Substitutions in a nanobody directed at a DUF4160 protein

The target was a DUF4160 domain-containing protein from Senegalimassilia, possibly a single domain of it: MGMTPIYFREGGLAFGWFSNESGEPAHVHVFKGKDRSTSAKFWLNEDGPELAHNKARLSDRELRIAYAHINANRYRLMARWLSQFGA

The starting nanobody, numbered sequentially rather than by an antibody scheme, was: QVQLQESGGGLVQAGGSLRLSCVASGRTLSSSYNVWFRQAPGKERKFVAAIIYGRTILAESVKGRFTISRDNAKNTVHLQMNSLKPEDTAVYYCHSYDSRTLRSYWGKGTQVTVSS

All the structures were predicted, and every verdict on binding was computed from them rather than measured.

We begin in the binder's CDR3 with Ser104His. With this substitution in place, the nanobody was predicted to bind better. The starting sequence had no reliable placement on the target, whereas this design settled with His104 against Trp81, on a target helix. A histidine ring offers a tryptophan more surface than serine does, which may have helped. This design became the running best.

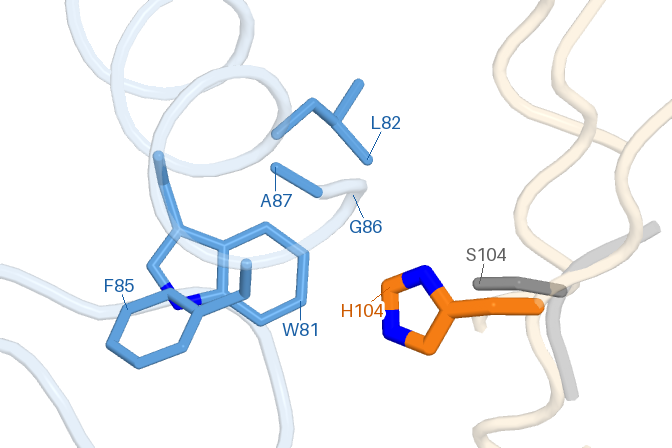
Ser104His near the target's Trp81, Leu82 and Phe85, with the old side chain gray, the new one orange and target residues blue. Throughout, dashed lines are the polar contacts of just the one model drawn; the text goes by what most predictions agree on, which may be fewer bonds.

The next design combined Tyr53Ser in CDR2 with His95Gln in CDR3. Together they strongly disfavored binding in the prediction. Tyr53 had rested on the target's Glu46, Tyr75 and Met78, and His95 on its Gly86. With both rings gone, the binder could not be placed with confidence. Lost packing is a reasonable explanation, though we cannot divide the blame between the two positions.

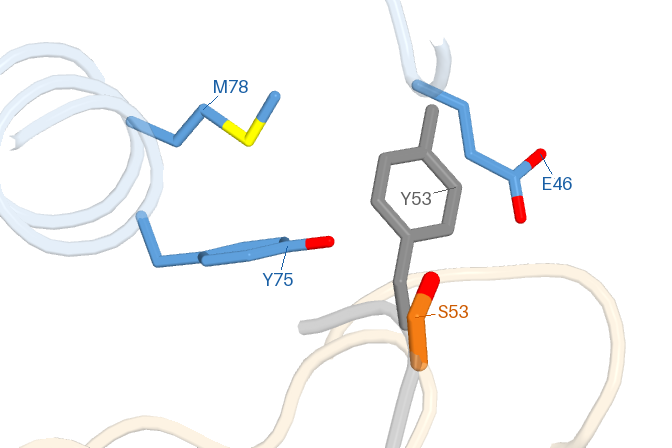
Tyr53Ser, overlaid on the earlier design's pose, with the target's Glu46, Tyr75 and Met78.

The binder bearing Tyr97Glu, in CDR3, was predicted to engage the target far less tightly than the running best. Tyr97 had lain against the target's Trp81 and Leu82, and the glutamate version found no dependable pose. A carboxylate is costly to strip of water, and these nonpolar neighbors probably offered little in return.

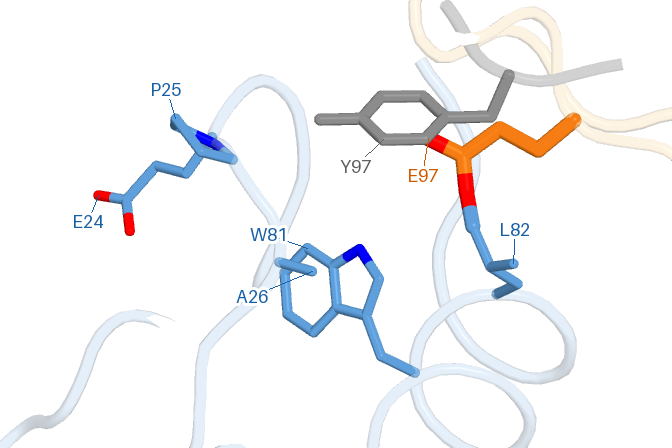
Tyr97Glu with the target's Trp81, Leu82 and nearby Glu24, Pro25 and Ala26.

Back in CDR2 came Tyr53Trp, and the modelled interaction benefited. Tryptophan kept the tyrosine's contacts with the target's Glu46, Tyr75 and Met78, and also reached Arg74 on the helix and Leu44 and Asn45 on a strand. The binder's Tyr97 picked up the target's Met78 as well. The larger ring seems to have bridged helix and strand, and Trp53 was carried forward.

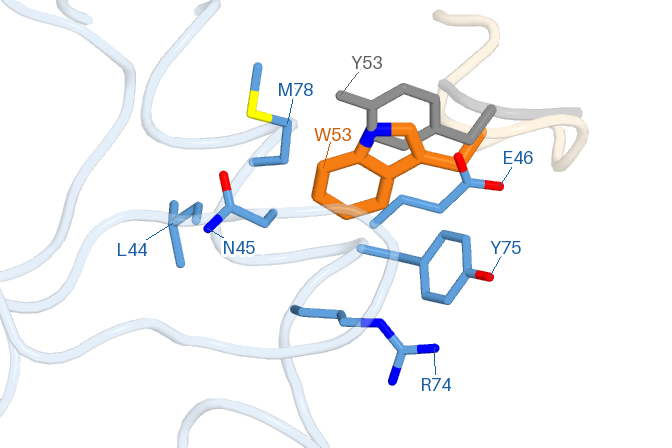
Tyr53Trp among the target's Leu44, Asn45, Glu46, Arg74, Tyr75 and Met78.

Two acids then entered together, Ile57Glu in CDR2 and Leu102Asp in CDR3. The pair seemed to hurt predicted binding. Glu57 still touched the target's Tyr75 and Ala79, as isoleucine had. Leu102 had covered Glu24 and Pro25 in a target loop, and aspartate traded that for a hydrogen bond to the Glu24 backbone. The bond may have been poor compensation, although this design alone could not separate the substitutions.

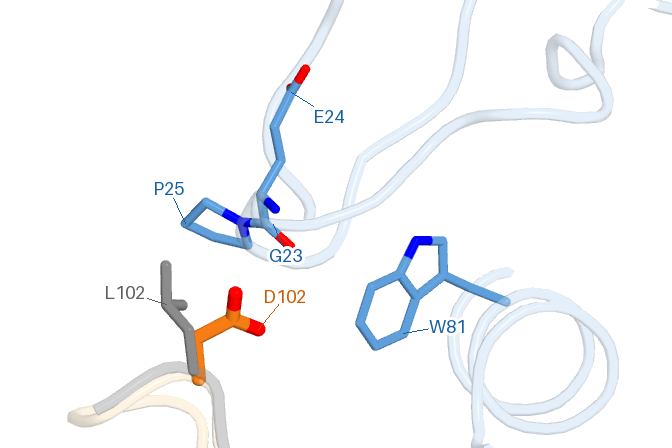
Leu102Asp beside the target's Gly23, Glu24, Pro25 and Trp81.

Next were Ile52Phe in CDR2 and Tyr97Leu in CDR3. Relative to the running best, they made the nanobody a far better predicted binder. Phe52 met the same target residues as isoleucine had: Tyr75, Met78, Ala79 and Leu82. Leu97 kept the target's Trp81 but gave up Met78 and Leu82.

The surroundings shifted too. The binder's framework residues Phe37 and Arg45 reached the target's Gly86, its Arg55 hydrogen-bonded to the target's Tyr75, and its Lys63 no longer sat near the like-charged target Arg76. The binder's Phe47 and Trp53 let go of the target's Ala79 and Arg74, respectively. This suggests a slight reseating of the nanobody, and both substitutions passed into the running best.

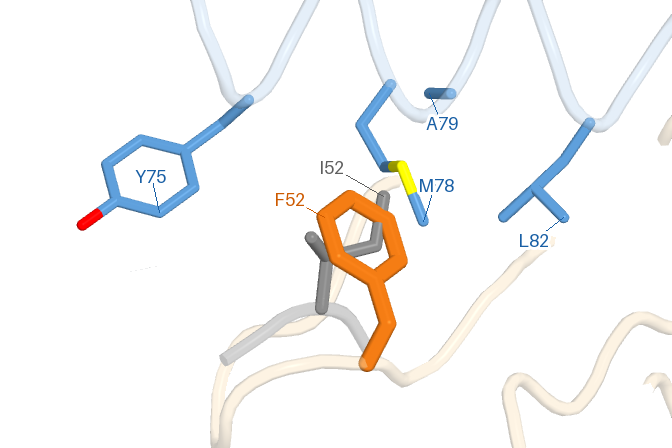
Ile52Phe against the target's Tyr75, Met78, Ala79 and Leu82.

With Phe52Ile in place, a reversal that left Leu97 alone, the binder was predicted to bind far worse. Isoleucine again touched the target's Tyr75, Met78, Ala79 and Leu82, but the binder's Phe37 and Arg45 lost the target's Gly86, and its His104 lost Phe85. So phenylalanine mattered in its own right, at least alongside Leu97. Its flat ring may seat the binder in a way that a branched chain cannot, even with identical neighbors.

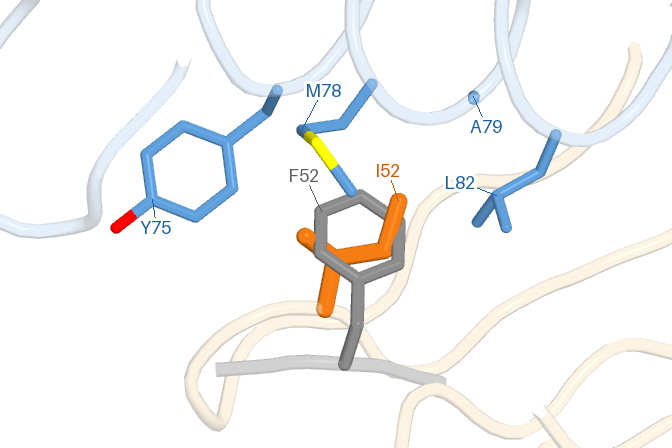
Phe52Ile with the target's Tyr75, Met78, Ala79 and Leu82.

Phe52Ile together with Leu102Asp heavily disfavored predicted binding. The design disturbed both the ring on the target helix and the leucine on the target's Glu24 and Pro25, and no trustworthy pose emerged. Since Phe52Ile was already very damaging alone, we learn little here about the aspartate.

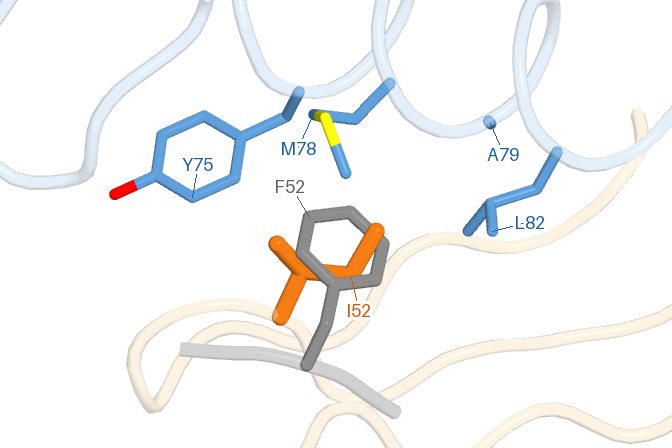
Phe52Ile, from the design also carrying Leu102Asp, with the target's Tyr75, Met78, Ala79 and Leu82.

The binder bearing Ile57Glu and Leu102Asp, now on the Phe52 and Leu97 background, was expected to engage the target less tightly than the running best. Glu57 retained the target's Ala79 but lost Tyr75. Asp102 lay against the target's Gly23, Glu24 and Pro25, a reminder that touching a loop need not mean suiting its chemistry.

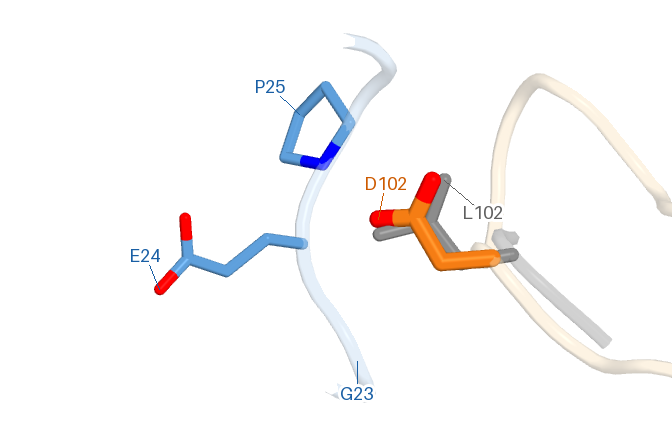
Leu102Asp, from the design also carrying Ile57Glu, at the target's Gly23, Glu24 and Pro25.

Then came Leu102Asp by itself, and the computed interaction suffered greatly. The binder no longer had a convincing placement. Leucine had given the target's Pro25 a nonpolar partner, while aspartate would bring a negative charge near the target's Glu24, so weaker packing and repulsion are both plausible causes. The contacts do not explain why the loss was milder when Glu57 was also present.

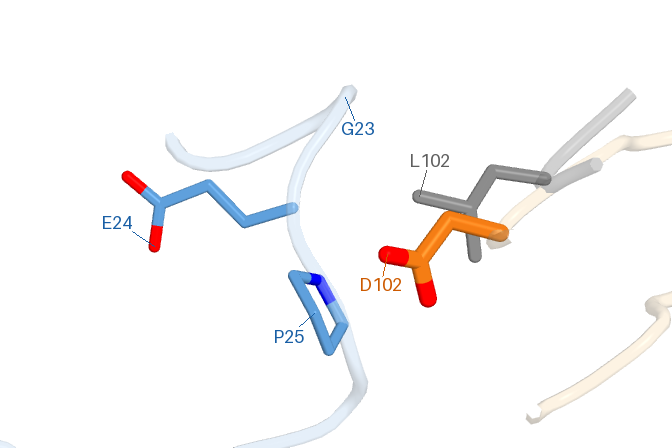
Leu102Asp alone, with the target's Gly23, Glu24 and Pro25.

Pairing Phe52Ile with Arg103Glu, in CDR3, seemed to hurt predicted binding badly. Binder position 103 made no lasting target contact with either charge. Ile52 lost the target's Tyr75, as did the hydrogen bond from the binder's Arg55, and framework Phe37 and Trp106 lost the target's Gly86 and Phe85, respectively. Removing the ring could account for this, leaving the effect of the charge reversal unknown.

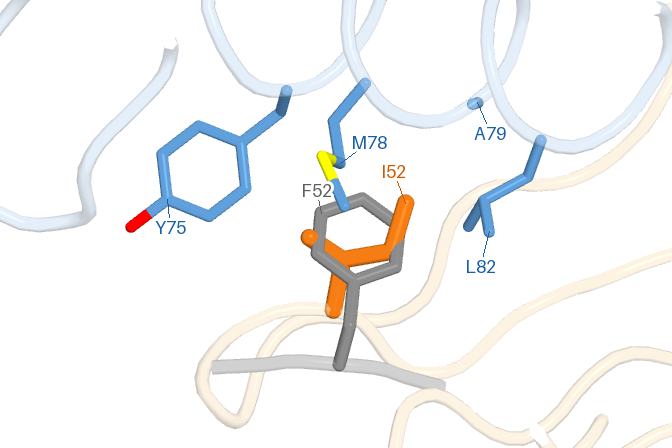
Phe52Ile, from the design also carrying Arg103Glu, near the target's Tyr75, Met78, Ala79 and Leu82.

Relative to the running best, Ile57Glu alone made a roughly equivalent predicted binder. Glutamate kept the contacts with the target's Tyr75 and Ala79, perhaps through its methylene groups, although the binder's Arg55 lost its hydrogen bond to Tyr75. This tolerance points to Asp102 as the likelier culprit in the earlier pairings. The running best kept Ile57.

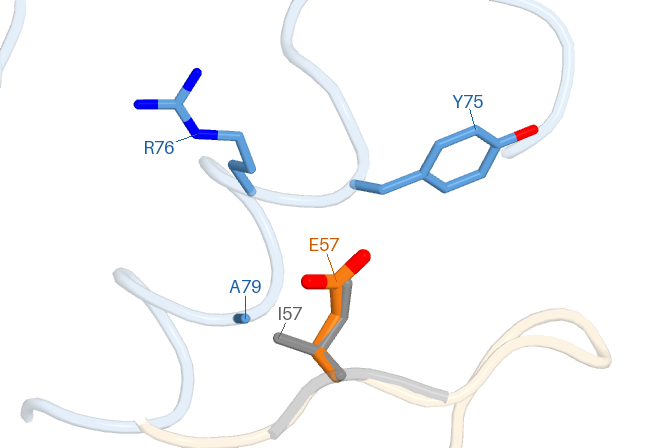
Ile57Glu beside the target's Tyr75, Arg76 and Ala79.

With Phe52Leu in place, the nanobody was predicted to bind much worse. Leucine held the target's Tyr75 and Met78 but fell short of Ala79 and Leu82. The binder's Tyr33 also lost the target's Leu82, and its Ile57 lost Ala79. Being hydrophobic was apparently insufficient here without the reach and shape of the ring.

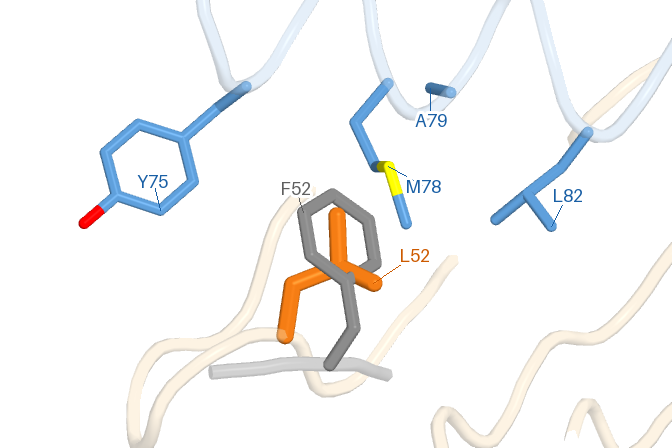
Phe52Leu with the target's Tyr75, Met78, Ala79 and Leu82.

Over in CDR1, Tyr33Ile strongly disfavored binding in the model. Tyr33 had leaned on the target's Met78 and Leu82, helix residues it shared with the binder's Phe52, and the isoleucine design could not be positioned reliably. The shorter, branched chain probably left part of that nonpolar face uncovered.

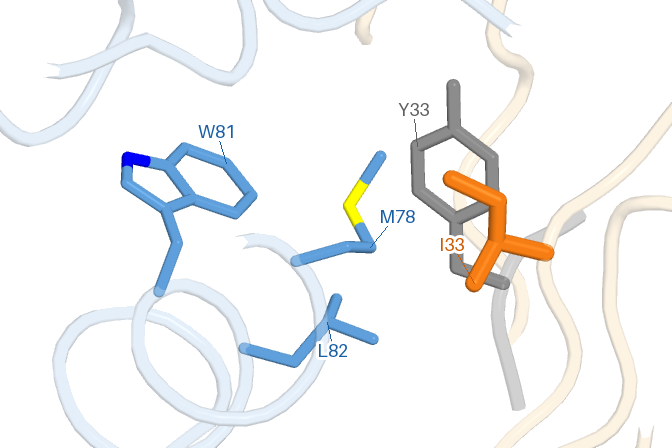
Tyr33Ile near the target's Met78, Trp81 and Leu82.

The binder bearing Ser32Leu in CDR1 along with Leu102Asp was predicted to hold the target far less tightly than the running best. Ser32 had made no consistent target contact, while Leu102 had covered the target's Glu24 and Pro25. The pose became uncertain, as with Asp102 alone, so Leu32 offered no visible rescue and its own effect stayed unresolved.

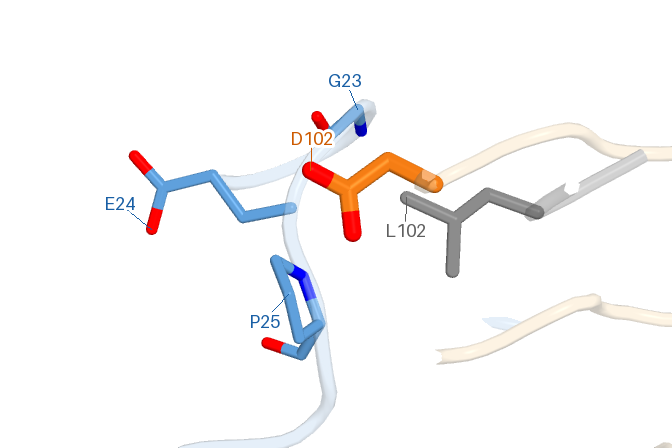
Leu102Asp, from the design also carrying Ser32Leu, by the target's Gly23, Glu24 and Pro25.

With Val35Tyr, also in CDR1, the modelled interaction suffered severely. Valine had sat against the target's Leu82, and the tyrosine design had no credible pose. The binder's Tyr33 and Phe52 already gathered around that leucine, so there may have been no room for another ring.

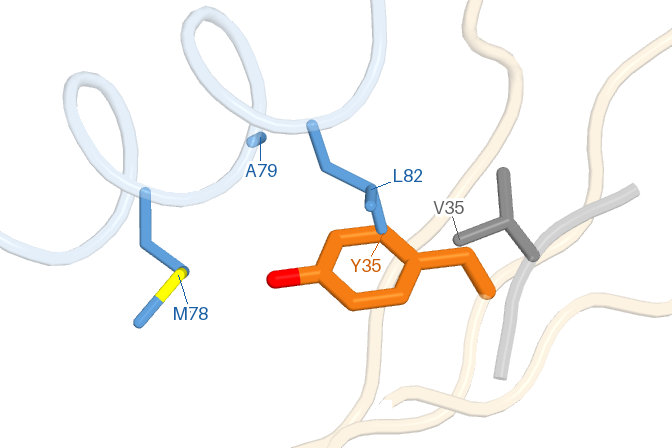
Val35Tyr with the target's Met78, Ala79 and Leu82.

Arg55Ile, in CDR2, seemed to matter little for predicted binding. Arginine had both rested on the target's Tyr75 and hydrogen-bonded to it, and isoleucine preserved only the packing. The hydrogen bond therefore looked dispensable, in agreement with the Ile57Glu design. The running best kept Arg55.

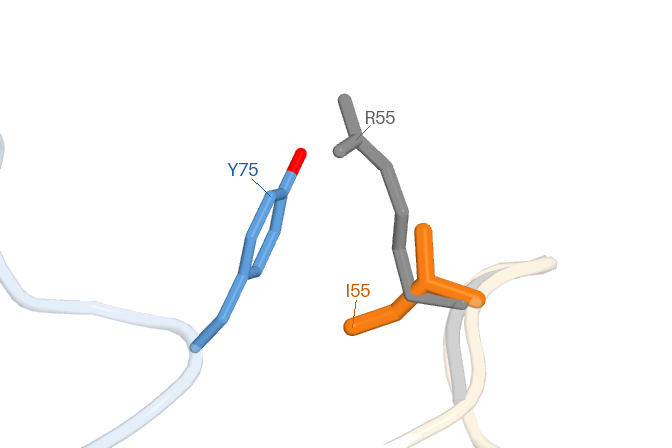
Arg55Ile next to the target's Tyr75.

Relative to the running best, Phe52Met made a far poorer predicted binder. Where phenylalanine had spanned the target's Tyr75, Met78, Ala79 and Leu82, methionine yielded no secure placement. It is long and nonpolar but flexible, and like isoleucine and leucine it lacks the rigid, flat face that this site appeared to reward.

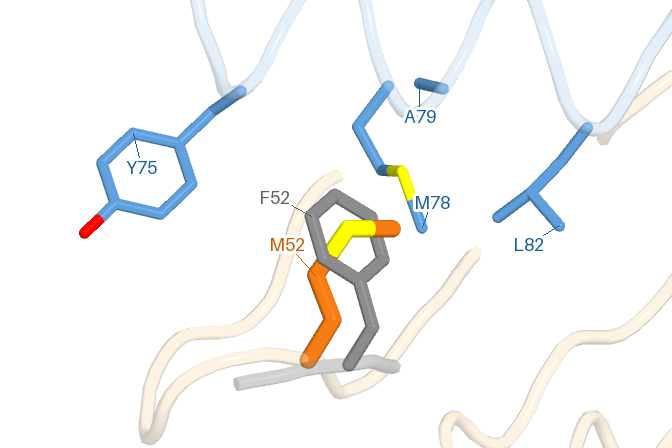
Phe52Met with the target's Tyr75, Met78, Ala79 and Leu82.

With Leu97Tyr and Leu102Asp in place, the nanobody was predicted to bind worse. Leu97 had touched only the target's Trp81, whereas tyrosine added Met78, Leu82 and a hydrogen bond to the Ala26 backbone. Asp102 stayed on the target's Glu24 and Pro25. The loss was smaller than with Asp102 alone, so tyrosine may have cushioned it, and we cannot conclude that leucine was the better residue at 97.

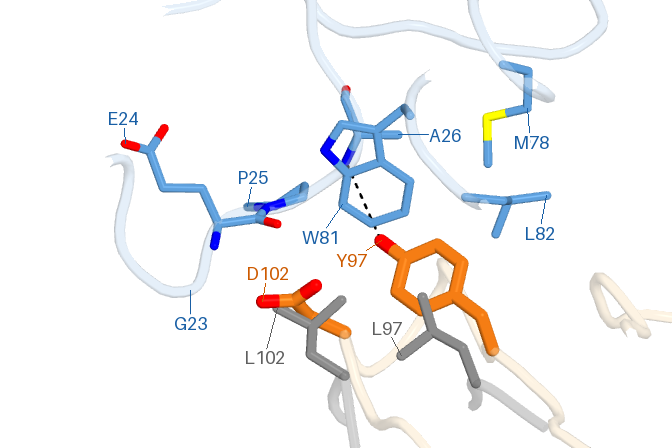
Leu97Tyr and Leu102Asp with the target's Glu24, Pro25, Ala26, Met78, Trp81 and Leu82.

The best design overall carried Ile52Phe, Tyr53Trp, Tyr97Leu and Ser104His. It had a confidently modelled interface and was predicted to bind far better than the starting nanobody.

Its sequence was: QVQLQESGGGLVQAGGSLRLSCVASGRTLSSSYNVWFRQAPGKERKFVAAIFWGRTILAESVKGRFTISRDNAKNTVHLQMNSLKPEDTAVYYCHSLDSRTLRHYWGKGTQVTVSS

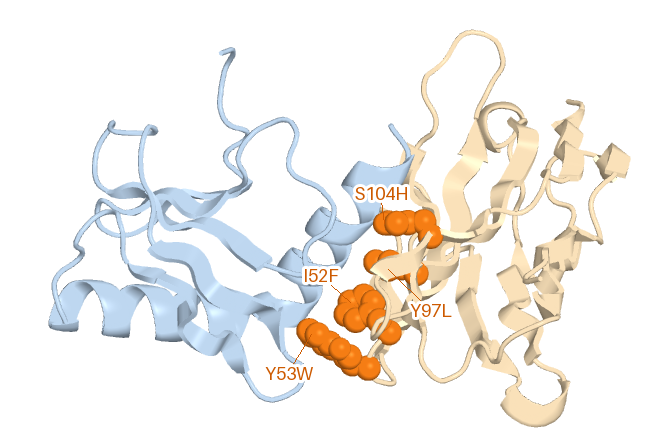
The whole final complex, with the target pale blue, the binder pale orange and the side chains that differ from the start as orange spheres.

So what does this target want? The predictions favored close, largely nonpolar coverage of its helical surface from Tyr75 to Gly86. On the binder, that meant phenylalanine at 52 across the target's Tyr75, Met78, Ala79 and Leu82, tryptophan at 53 extending to the neighboring strand, tyrosine at 33, and a small residue such as valine at 35. In CDR3 they favored leucine or tyrosine at 97 against the target's Trp81, leucine at 102 on the target's Glu24 and Pro25, and histidine over serine at 104, which ended up against the target's Phe85. The binder's framework residues Phe37, Arg45, Phe47 and Trp106 covered the target's Ser83, Phe85 and Gly86, though they were never varied.

Binder positions 55 and 57 each tolerated a change of charge. What the predictions advised against was an acid at 97 or 102, a bulky ring at 35, and an aliphatic chain in place of the ring at 33 or 52.